Interviewer: The target is an eL8/eL30/eS12/Gadd45 domain-containing ribosomal protein from a Clostridia bacterium: MIKQLWSNYENNLLKSPLKKIEALIGFATKAGKVVSGDQAVKAKLRHGTVRLLILAEDASQEITEYYCFKGLELGIPVIVSGTKLELGLAAGKSQRAVIGIMDKGFASSILKQVRENVVMD

The starting antibody Fv, numbered sequentially along each chain, is: VH: QVQLVQSGAEVKKPGASVKVSCKASGYTFTSYGISWVRQAPGQGLEWMGWILPSSGKTSYNQKLQGRVTMTTDTSTSTAYMELRSLRSDDTAVYYCARGSEDTYYSLAYWGQGTLVTVSS VL: DIVMTQSPDSLAVSLGERATINCKSSQSHLDSNNQKIDVTWYQQKPGQPPKLLIYWTDMRDSGVPDRFSGSGSGTDFTLTISSLQAEDVAVYYCQSYGNGTITFGQGTKLEIK

This is the structural model for those sequences.
């Protein structure tokens, strides 16, 4: 029941082309403020502070439902940006279904980019 | 811009029900939850619950469980809060509110409030 | 559940002086997830809905004057108005979130001395 409701909720996640935020993800990664990958993000949620979750558009249904539920439970915003390959590359890693932003400033800056009207590249 | 416009003041007798509406505009209604918060005269803020318009999922303040129902009509971008079995201590201003883009629980946008008076 | 307790219940401060409002949470972390508690602050003027001031303990919402600042950690949180203006007369609320619920402090009334 709850997982089914979260699956419907996930269809309304804010989505953004990775290009809008990849530079900010890169800066956050260089600053040591990114955690990437399902296991590492889960561990950080237990033992640290995560300010923003970014899911790959091709993440599995199980992964997507889990992080949407955790985001709501913990009050952490969840957005969708890029494929697993693209998201991993932005974080300096191989394919990643999920990354976490641990810094308030980077998280706020990324969210601002996602909600702004498109500026042509 | 984001606006939340609520229905007008209501006067009710004990035992009755009230249903307050909250019409949203200036954003994608199904992308954000709506919280309801009430404030008795001269008192503080009391969170009543929230609803997610995309799924209909709700979470209610345990104190009000069983008397409150929150719904939405996505075709009109309107949220509703119904409070049943009214008592005199339910006299309050009822607000709807939406979370900010940065956090779900920081209520950045508020309706103007709806006074509900419960008296015999 | 998290309980948020504000102090003082009311205070009077002279124009241009510093006002300090405290908020104490009953716990420093969300239960089983070990995420730290963050605090949100609201301003409410008579006859108006609350207005968001501070979120994530110390981040000002857009358009909030820089004389408002938030700080704190663990269980102890503070809203500071560095130089009180006449338009700052209001009731101030702190707020936490956890496990799908929002909890407000009881409010602090701020007046001009």
């Amino acid at each position: 029941m709850i997982k089914q409701l979260w699956s419907n909720y996930e269809n309304n996640l804010l989505k953004s082309p990775l290009k809008k935020i990849e530079a900010l993800i890169g800066f956050a990664t260089k600053a040591g403020k990114v955690v990437s990958g399902d296991q590492a993000v889960k561990a950080k949620l237990r033992h640290g502070t995560v300010r923003l979750l970014i899911l790959a558009e091709d993440a599995s249904q199980e992964i997507t439902e889990y992080y949407c539920f955790k985001g709501l439970e913990l009050g952490i915003p969840v957005i969708v940006s890029g494929t697993k390959l693209e998201l991993g590359l932005a974080a300096g890693k191989s394919q990643r279904a999920v990354i976490g932003i641990m810094d308030k400033g980077f998280a706020s800056s990324i969210l601002k980019q996602v909600r702004e009207n498109v500026v042509m590249d | 811009q984001v606006q939340l416009v609520q229905s007008g003041a209501e006067v009710k007798k004990p035992g009755a029900s009230v249903k307050v509406s909250c019409k949203a505009s200036g954003y994608t209604f199904t992308s954000y939850g709506i919280s309801w918060v009430r404030q008795a005269p001269g008192q503080g803020l009391e969170w009543m619950g929230w609803i997610l318009p995309s799924s209909g999922k709700t979470s209610y303040n345990q104190k009000l469980q069983g008397r409150v129902t929150m719904t939405t009509d996505t075709s009109t971008s309107t949220a509703y809060m119904e409070l049943r079995s009214l008592r005199s201590d339910d006299t309050a201003v009822y607000y709807c509110a939406r979370g900010s883009e940065d956090t779900y629980y920081s209520l950045a946008y508020w309706g103007q409030g709806t006074l509900v008076t419960v008296s015999s | 559940d998290i309980v948020m307790t504000q102090s003082p219940d009311s205070l009077a401060v002279s124009l241009g002086e510093r006002a300090t409002i405290n908020c104490k949470s009953s716990q420093s972390h969300l239960d089983s997830n070990n995420q730290k508690i963050d605090v949100t602050w609201y301003q409410q003027k008579p006859g108006q809905p609350p207005k968001l001031l501070i979120y994530w303990t110390d981040m000002r919402d857009s358009g909030v004057p820089d004389r408002f600042s938030g700080s704190g950690s663990g269980t102890d949180f503070t809203l500071t108005i560095s130089s009180l203006q006449a338009e700052d007369v209001a009731v101030y609320y702190c707020q936490s979130y956890g496990n799908g619920t929002i909890t407000f402090g009881q409010g602090t009334k701020l007046e001009i001395k």

How does it sit?

Designer: All structures and binding effects here are computational predictions, with no experimental measurements behind them. Heavy-chain CDR-H2 rests on target Leu5, Tyr9 and Leu72, while CDR-H3 reaches Gly75, Ser108, Leu111 and Arg115. Light-chain loops cover the target's Lys70 to Gly75 region, and light-chain Asp38 and Asp58 form salt bridges with target Arg51 and Lys104, respectively.

Interviewer: Would you expect heavy-chain glutamate 101 to aspartate, with light-chain tryptophan 56 to serine, to destabilise the complex?

Designer: Yes, severely, by prediction. Glu101 lies against target Arg115, and Trp56 against target Arg51, Lys104 and Ala107. With both shortened, no reliable pose emerges. Losing the broad ring is a plausible cause, but neither mutation is tested alone.

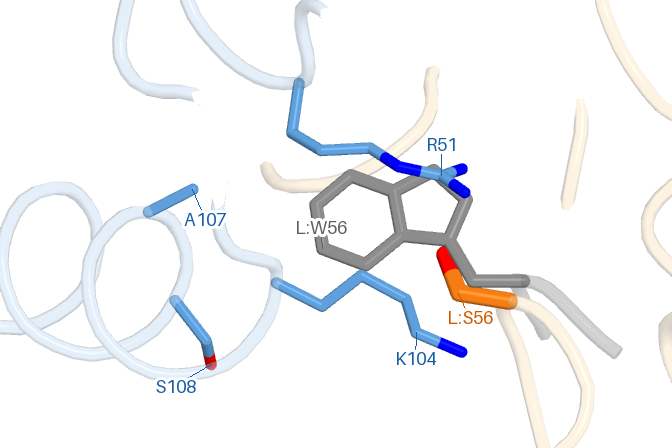
Light-chain tryptophan 56 to serine, with the old side chain gray, the new one orange, and target Arg51, Lys104, Ala107 and Ser108 blue. Each close-up shows one of several predicted models, with close polar atoms joined by dashes; some don't hold up in repeat predictions, and the text doesn't count them.

Interviewer: In what direction, if any, would heavy-chain serine 31 to asparagine move binding?

Designer: Predicted binding stays put. Serine grazes target Asn12, whereas asparagine rests on target Leu14, apparently to little benefit. The parent sequence, our best so far, stays.

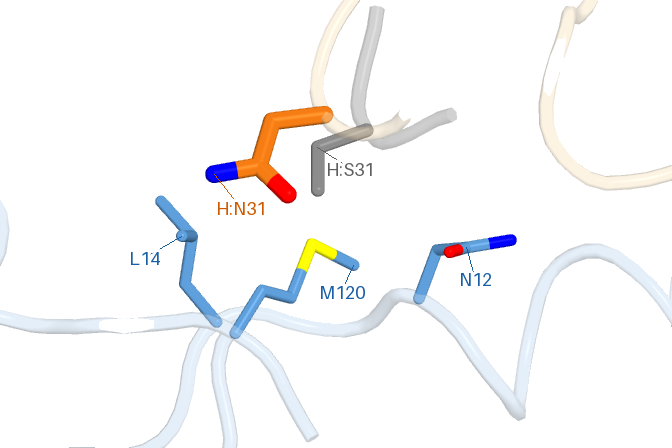
Heavy-chain serine 31 to asparagine, with target Asn12, Leu14 and Met120.

Interviewer: My colleague thinks heavy-chain lysine 57 to leucine, with light-chain histidine 29 to phenylalanine, binds more poorly than the parent sequence. True?

Designer: No, it is predicted to bind more strongly, and both mutations carry forward. Position 57 shifts from target Leu5 to Tyr9, and heavy-chain Tyr32 and Glu101 gain contacts with target Arg115. Leucine plausibly suits the hydrophobic patch better than charged lysine. Neither residue at 29 steadily contacts the target, though an indirect contribution remains possible.

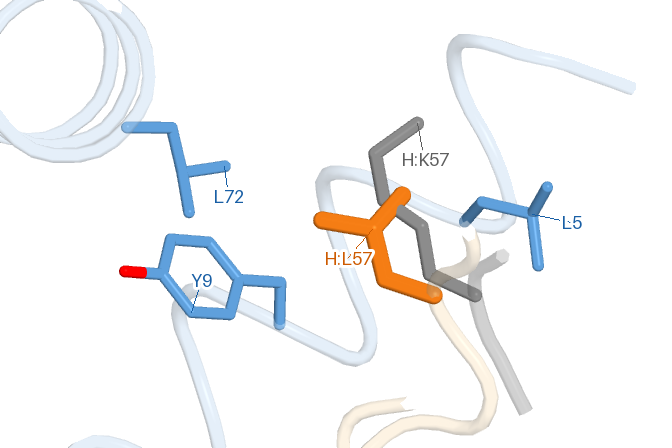
Heavy-chain lysine 57 to leucine, with the old binder overlaid on the new pose, beside target Leu5, Tyr9 and Leu72.

Interviewer: Would heavy-chain serine 31 to threonine and tryptophan 50 to phenylalanine destabilise the complex?

Designer: Yes, it is likely destabilised, so both are dropped. Threonine keeps serine's backbone hydrogen bond to target Arg115 and adds contact with Leu14. Phenylalanine sits more fully against target Leu72 than tryptophan does. These contacts don't explain the decline.

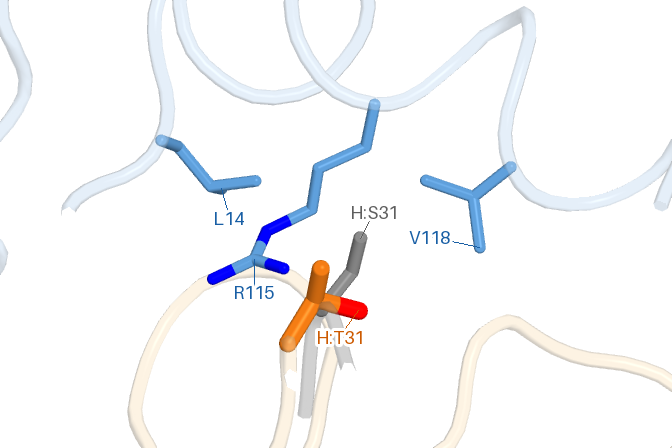
Heavy-chain serine 31 to threonine, with target Leu14, Arg115 and Val118.

Interviewer: Which way would light-chain aspartate 38 to glutamate move binding?

Designer: Downward, in the prediction, so aspartate stays. The salt bridge to target Arg51 survives, but light-chain Trp56 loses contact with that arginine, and light-chain Gln35 loses its hydrogen bond to the target Val50 backbone. The extra methylene may unsettle its neighbours.

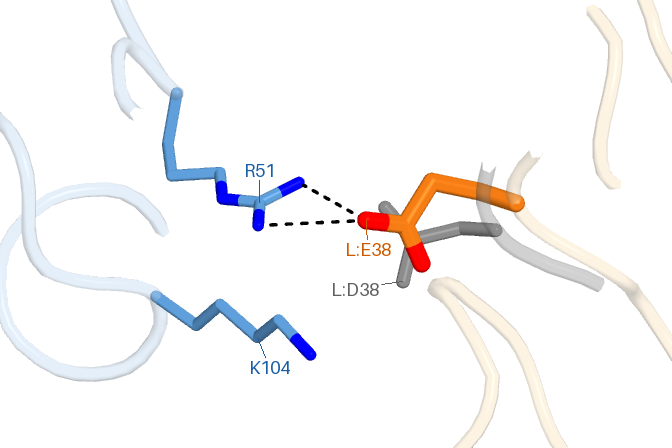
Light-chain aspartate 38 to glutamate, with target Arg51 and Lys104.

Interviewer: Is my colleague right that light-chain glycine 98 to arginine weakens binding?

Designer: No, modelled binding strengthens, and this becomes the parent sequence. Glycine only brushes target Glu73, while arginine lies against target Leu74, which light-chain Leu30 releases. Arginine forms no salt bridge, so its long aliphatic stem may be what helps.

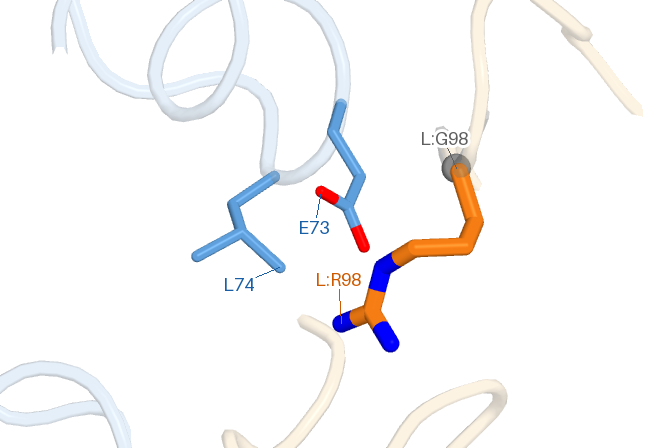
Light-chain glycine 98 to arginine, with target Glu73 and Leu74.

Interviewer: On this parent sequence, would light-chain aspartate 38 to glutamate destabilise the complex?

Designer: Yes, it likely does again, and is discarded. The bridge to target Arg51 persists, and heavy-chain Glu101 even gains one to target Arg115. The contacts offer no explanation this time, but two declines suggest that length matters at 38 as well as charge.

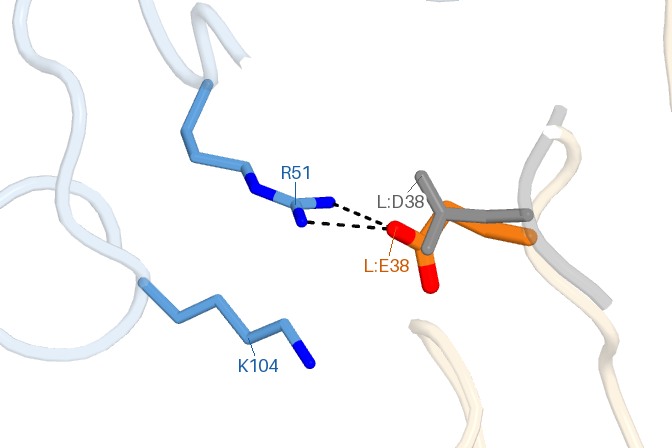
Light-chain aspartate 38 to glutamate in the updated parent sequence, with target Arg51 and Lys104.

Interviewer: Where would heavy-chain tyrosine 104 to leucine, with light-chain glycine 100 to glutamine, move binding?

Designer: Upward, by prediction, and both are kept. They trade roles at target Leu72: heavy-chain 104 retreats to a light touch, while light-chain 100 advances to firm contact. Heavy-chain Leu52 also reaches Leu72, Leu57 reaches target Trp6, and Tyr32 hydrogen-bonds to target Arg115. The patch seems better covered, though the credit belongs to the pair.

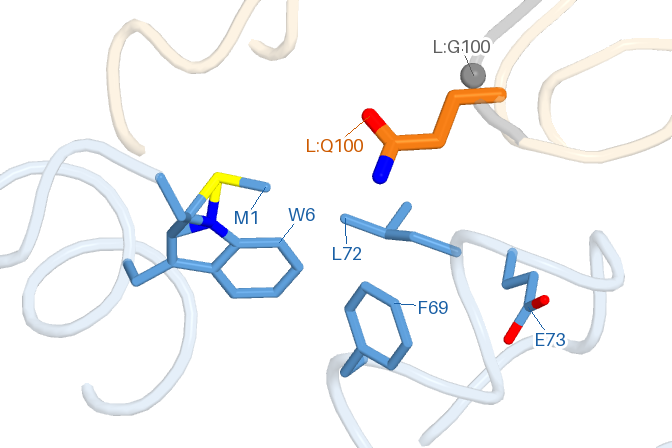
Light-chain glycine 100 to glutamine, with target Met1, Trp6, Phe69, Leu72 and Glu73.

Interviewer: My colleague expects poorer binding from heavy-chain tyrosine 32 to valine with light-chain asparagine 99 to lysine. Your opinion?

Designer: The prediction agrees, so neither is kept. Tyrosine lies against target Arg115 and hydrogen-bonds to it, while short, nonpolar valine hardly reaches it. Lysine preserves the backbone hydrogen bond with target Glu73, but light-chain Asn34 and Gln35 lose contacts. Either mutation could be responsible.

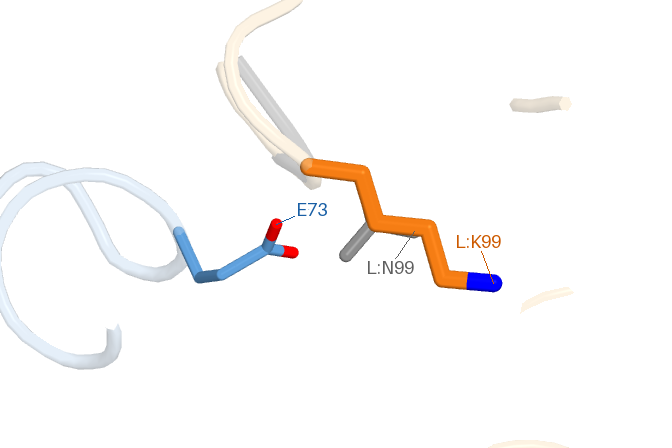
Light-chain asparagine 99 to lysine, with target Glu73.

Interviewer: Would heavy-chain leucine 52 to isoleucine destabilise the complex?

Designer: No, stability likely stays the same, and leucine remains. Both isomers cover target Tyr9 and Leu72, suggesting that branching matters little here. Heavy-chain Tyr32 loses its hydrogen bond to target Arg115 without evident cost.

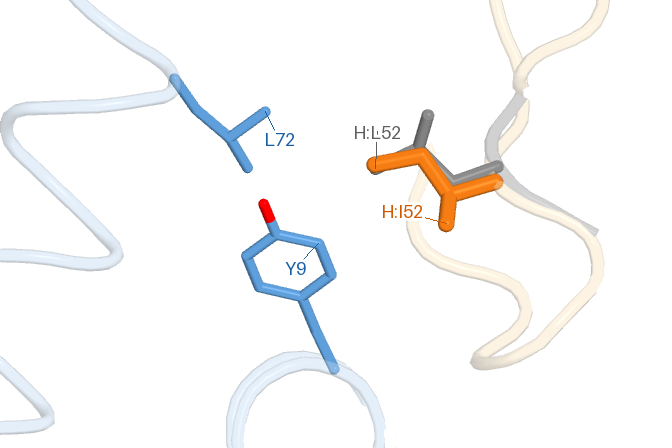
Heavy-chain leucine 52 to isoleucine, with target Tyr9 and Leu72.

Interviewer: How would heavy-chain serine 55 to tyrosine, with light-chain glutamine 100 to arginine, move binding?

Designer: Computed binding goes down, and both are rejected. Tyrosine trades serine's contact with target Tyr9 for a hydrogen bond to Asn12. Arginine keeps target Leu72, adds Trp6 and forms a salt bridge with Glu73. Yet heavy-chain Leu52 loses Leu72 and Leu57 loses Trp6, so the added bulk may displace useful hydrophobic packing.

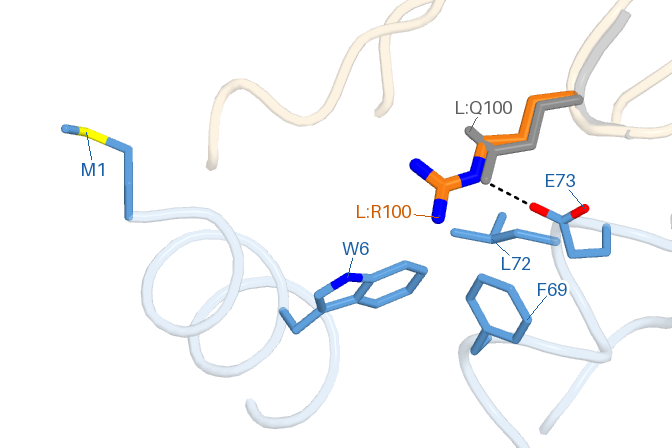
Light-chain glutamine 100 to arginine, with target Met1, Trp6, Phe69, Leu72 and Glu73.

Interviewer: Does heavy-chain leucine 57 to isoleucine bind more poorly, as my colleague thinks?

Designer: No, predicted binding is comparable, and the parent sequence stands. Either side chain covers target Leu5, Trp6 and Tyr9. Light-chain Asn34 lets go of target Lys70 and Leu74, so those contacts may be dispensable.

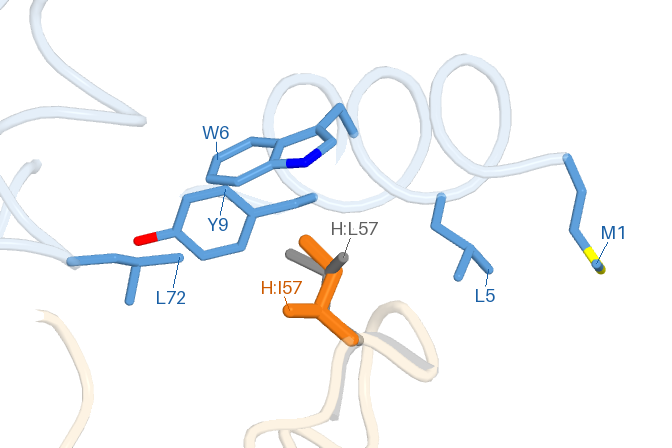
Heavy-chain leucine 57 to isoleucine, with target Met1, Leu5, Trp6, Tyr9 and Leu72.

Interviewer: Would you expect heavy-chain tyrosine 105 to lysine to destabilise the complex?

Designer: Yes, the predicted loss is large, so tyrosine stays. Lysine still contacts target Gly75, but brings a positive charge close to target Arg51, and several hydrogen bonds elsewhere disappear. Repulsion probably compounds the loss of a flat ring, which can lie close against a glycine.

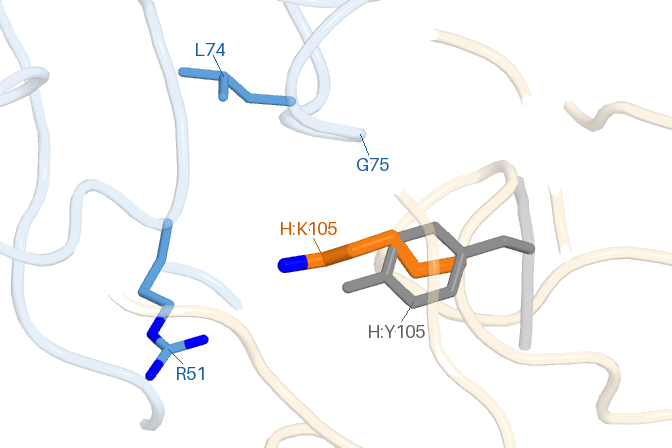
Heavy-chain tyrosine 105 to lysine, with target Arg51, Leu74 and Gly75.

Interviewer: In what direction would light-chain serine 32 to glycine and aspartate 58 to histidine move binding?

Designer: Downward, according to the modelling, and neither carries forward. Glycine gives up serine's faint contact with target Arg46. Histidine reduces the salt bridge with target Lys104 to a hydrogen bond. Losing the charge pair seems the likelier cause, though glycine could also loosen the loop.

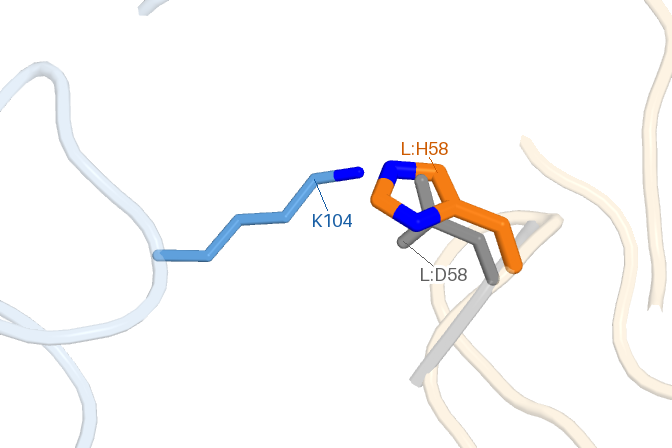
Light-chain aspartate 58 to histidine, with target Lys104.

Interviewer: My colleague suspects that heavy-chain serine 100 to glycine with tyrosine 105 to arginine binds more poorly. Does it?

Designer: By prediction, yes, so the parent sequence holds. Position 100 only skims target Arg115 either way. Arginine trades the contact with target Gly75 for a hydrogen bond to the Leu74 backbone, and heavy-chain Leu52 and Leu57 lose some packing. This fits a preference for the ring at 105, although the glycine may contribute.

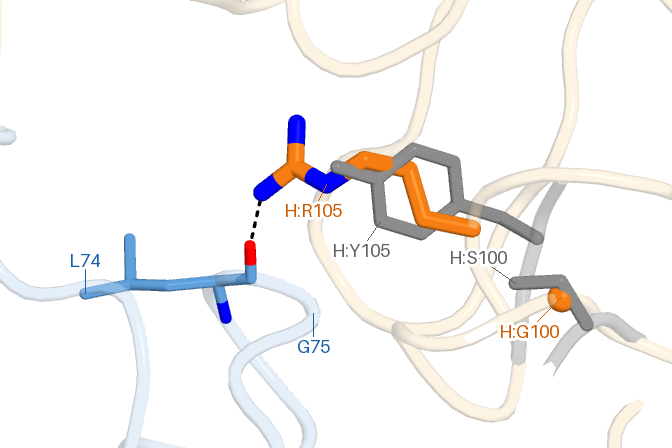
Heavy-chain tyrosine 105 to arginine and serine 100 to glycine, with target Leu74 and Gly75.

Interviewer: Would heavy-chain tyrosine 105 to isoleucine, with light-chain aspartate 38 to tyrosine, destabilise the complex?

Designer: Yes, it is likely much less stable, and both are discarded. Isoleucine scarcely reaches target Gly75. Tyr38 hydrogen-bonds to target Arg51 and the Gly48 backbone but cannot form a salt bridge, and several heavy-chain contacts with target Arg115 vanish. Both positions are sensitive on their own, so both mutations may hurt.

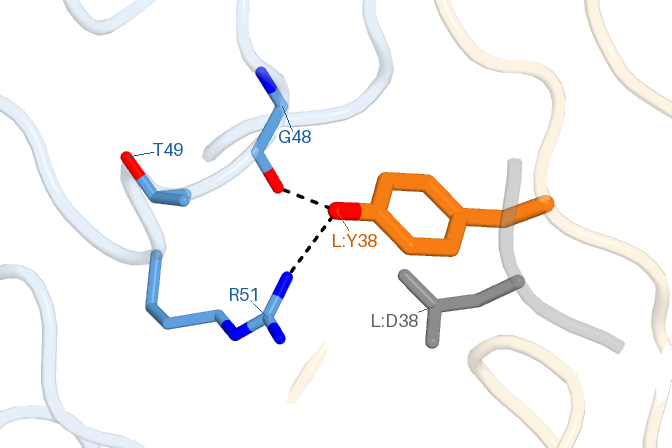
Light-chain aspartate 38 to tyrosine, with target Gly48, Thr49 and Arg51.

Interviewer: Which way would heavy-chain aspartate 102 to glutamine, with light-chain aspartate 38 to asparagine, move binding?

Designer: Predicted binding falls, so neither is adopted. Glutamine keeps the hydrogen bond to target Ser108 and adds contact with Leu111. Asparagine loses the salt bridge and only grazes target Arg51 and Lys104. That suggests aspartate's size is insufficient without its charge, though this step removes two negative charges together.

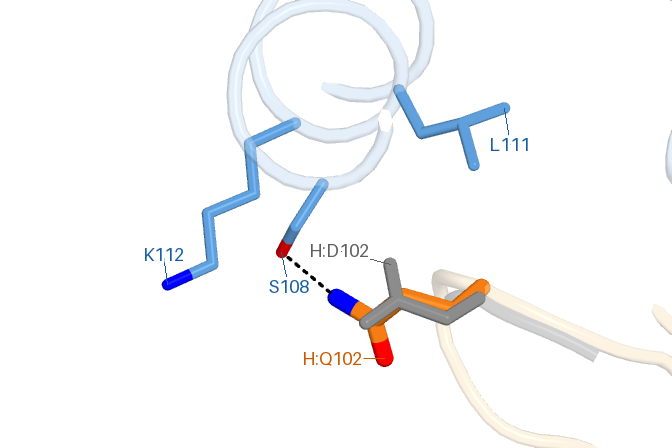
Heavy-chain aspartate 102 to glutamine, with target Ser108, Leu111 and Lys112.

Interviewer: Which design is best overall?

Designer: The one carrying heavy-chain Leu57 and Leu104 with light-chain Phe29, Arg98 and Gln100. It is predicted to bind far better than the start, with a confidently modelled interface: VH: QVQLVQSGAEVKKPGASVKVSCKASGYTFTSYGISWVRQAPGQGLEWMGWILPSSGLTSYNQKLQGRVTMTTDTSTSTAYMELRSLRSDDTAVYYCARGSEDTLYSLAYWGQGTLVTVSS VL: DIVMTQSPDSLAVSLGERATINCKSSQSFLDSNNQKIDVTWYQQKPGQPPKLLIYWTDMRDSGVPDRFSGSGSGTDFTLTISSLQAEDVAVYYCQSYRNQTITFGQGTKLEIK

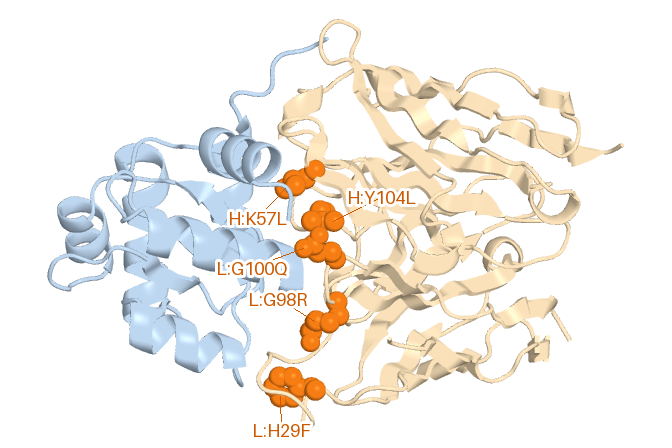
The final complex, with the target pale blue, the binder pale orange and side chains that differ from the start as orange spheres.

Interviewer: What does this target want from a binder?

Designer: The predictions favor hydrophobic cover over target Leu5, Trp6, Tyr9 and Leu72, from leucine or isoleucine at heavy-chain 52 and 57, alongside light-chain Gln100. They favor light-chain Arg98 against target Leu74 and heavy-chain Tyr105 against Gly75. Target Arg51 prefers a short acid at light-chain 38. On evidence from paired mutations, they also favor keeping light-chain Trp56 and Asp58 at target Lys104, and heavy-chain Tyr32 and Glu101 at Arg115.

They disfavor positive charge near target Arg51, lengthening or neutralising light-chain Asp38, replacing the ring at heavy-chain 105, and gaining polar contacts at the expense of existing hydrophobic packing.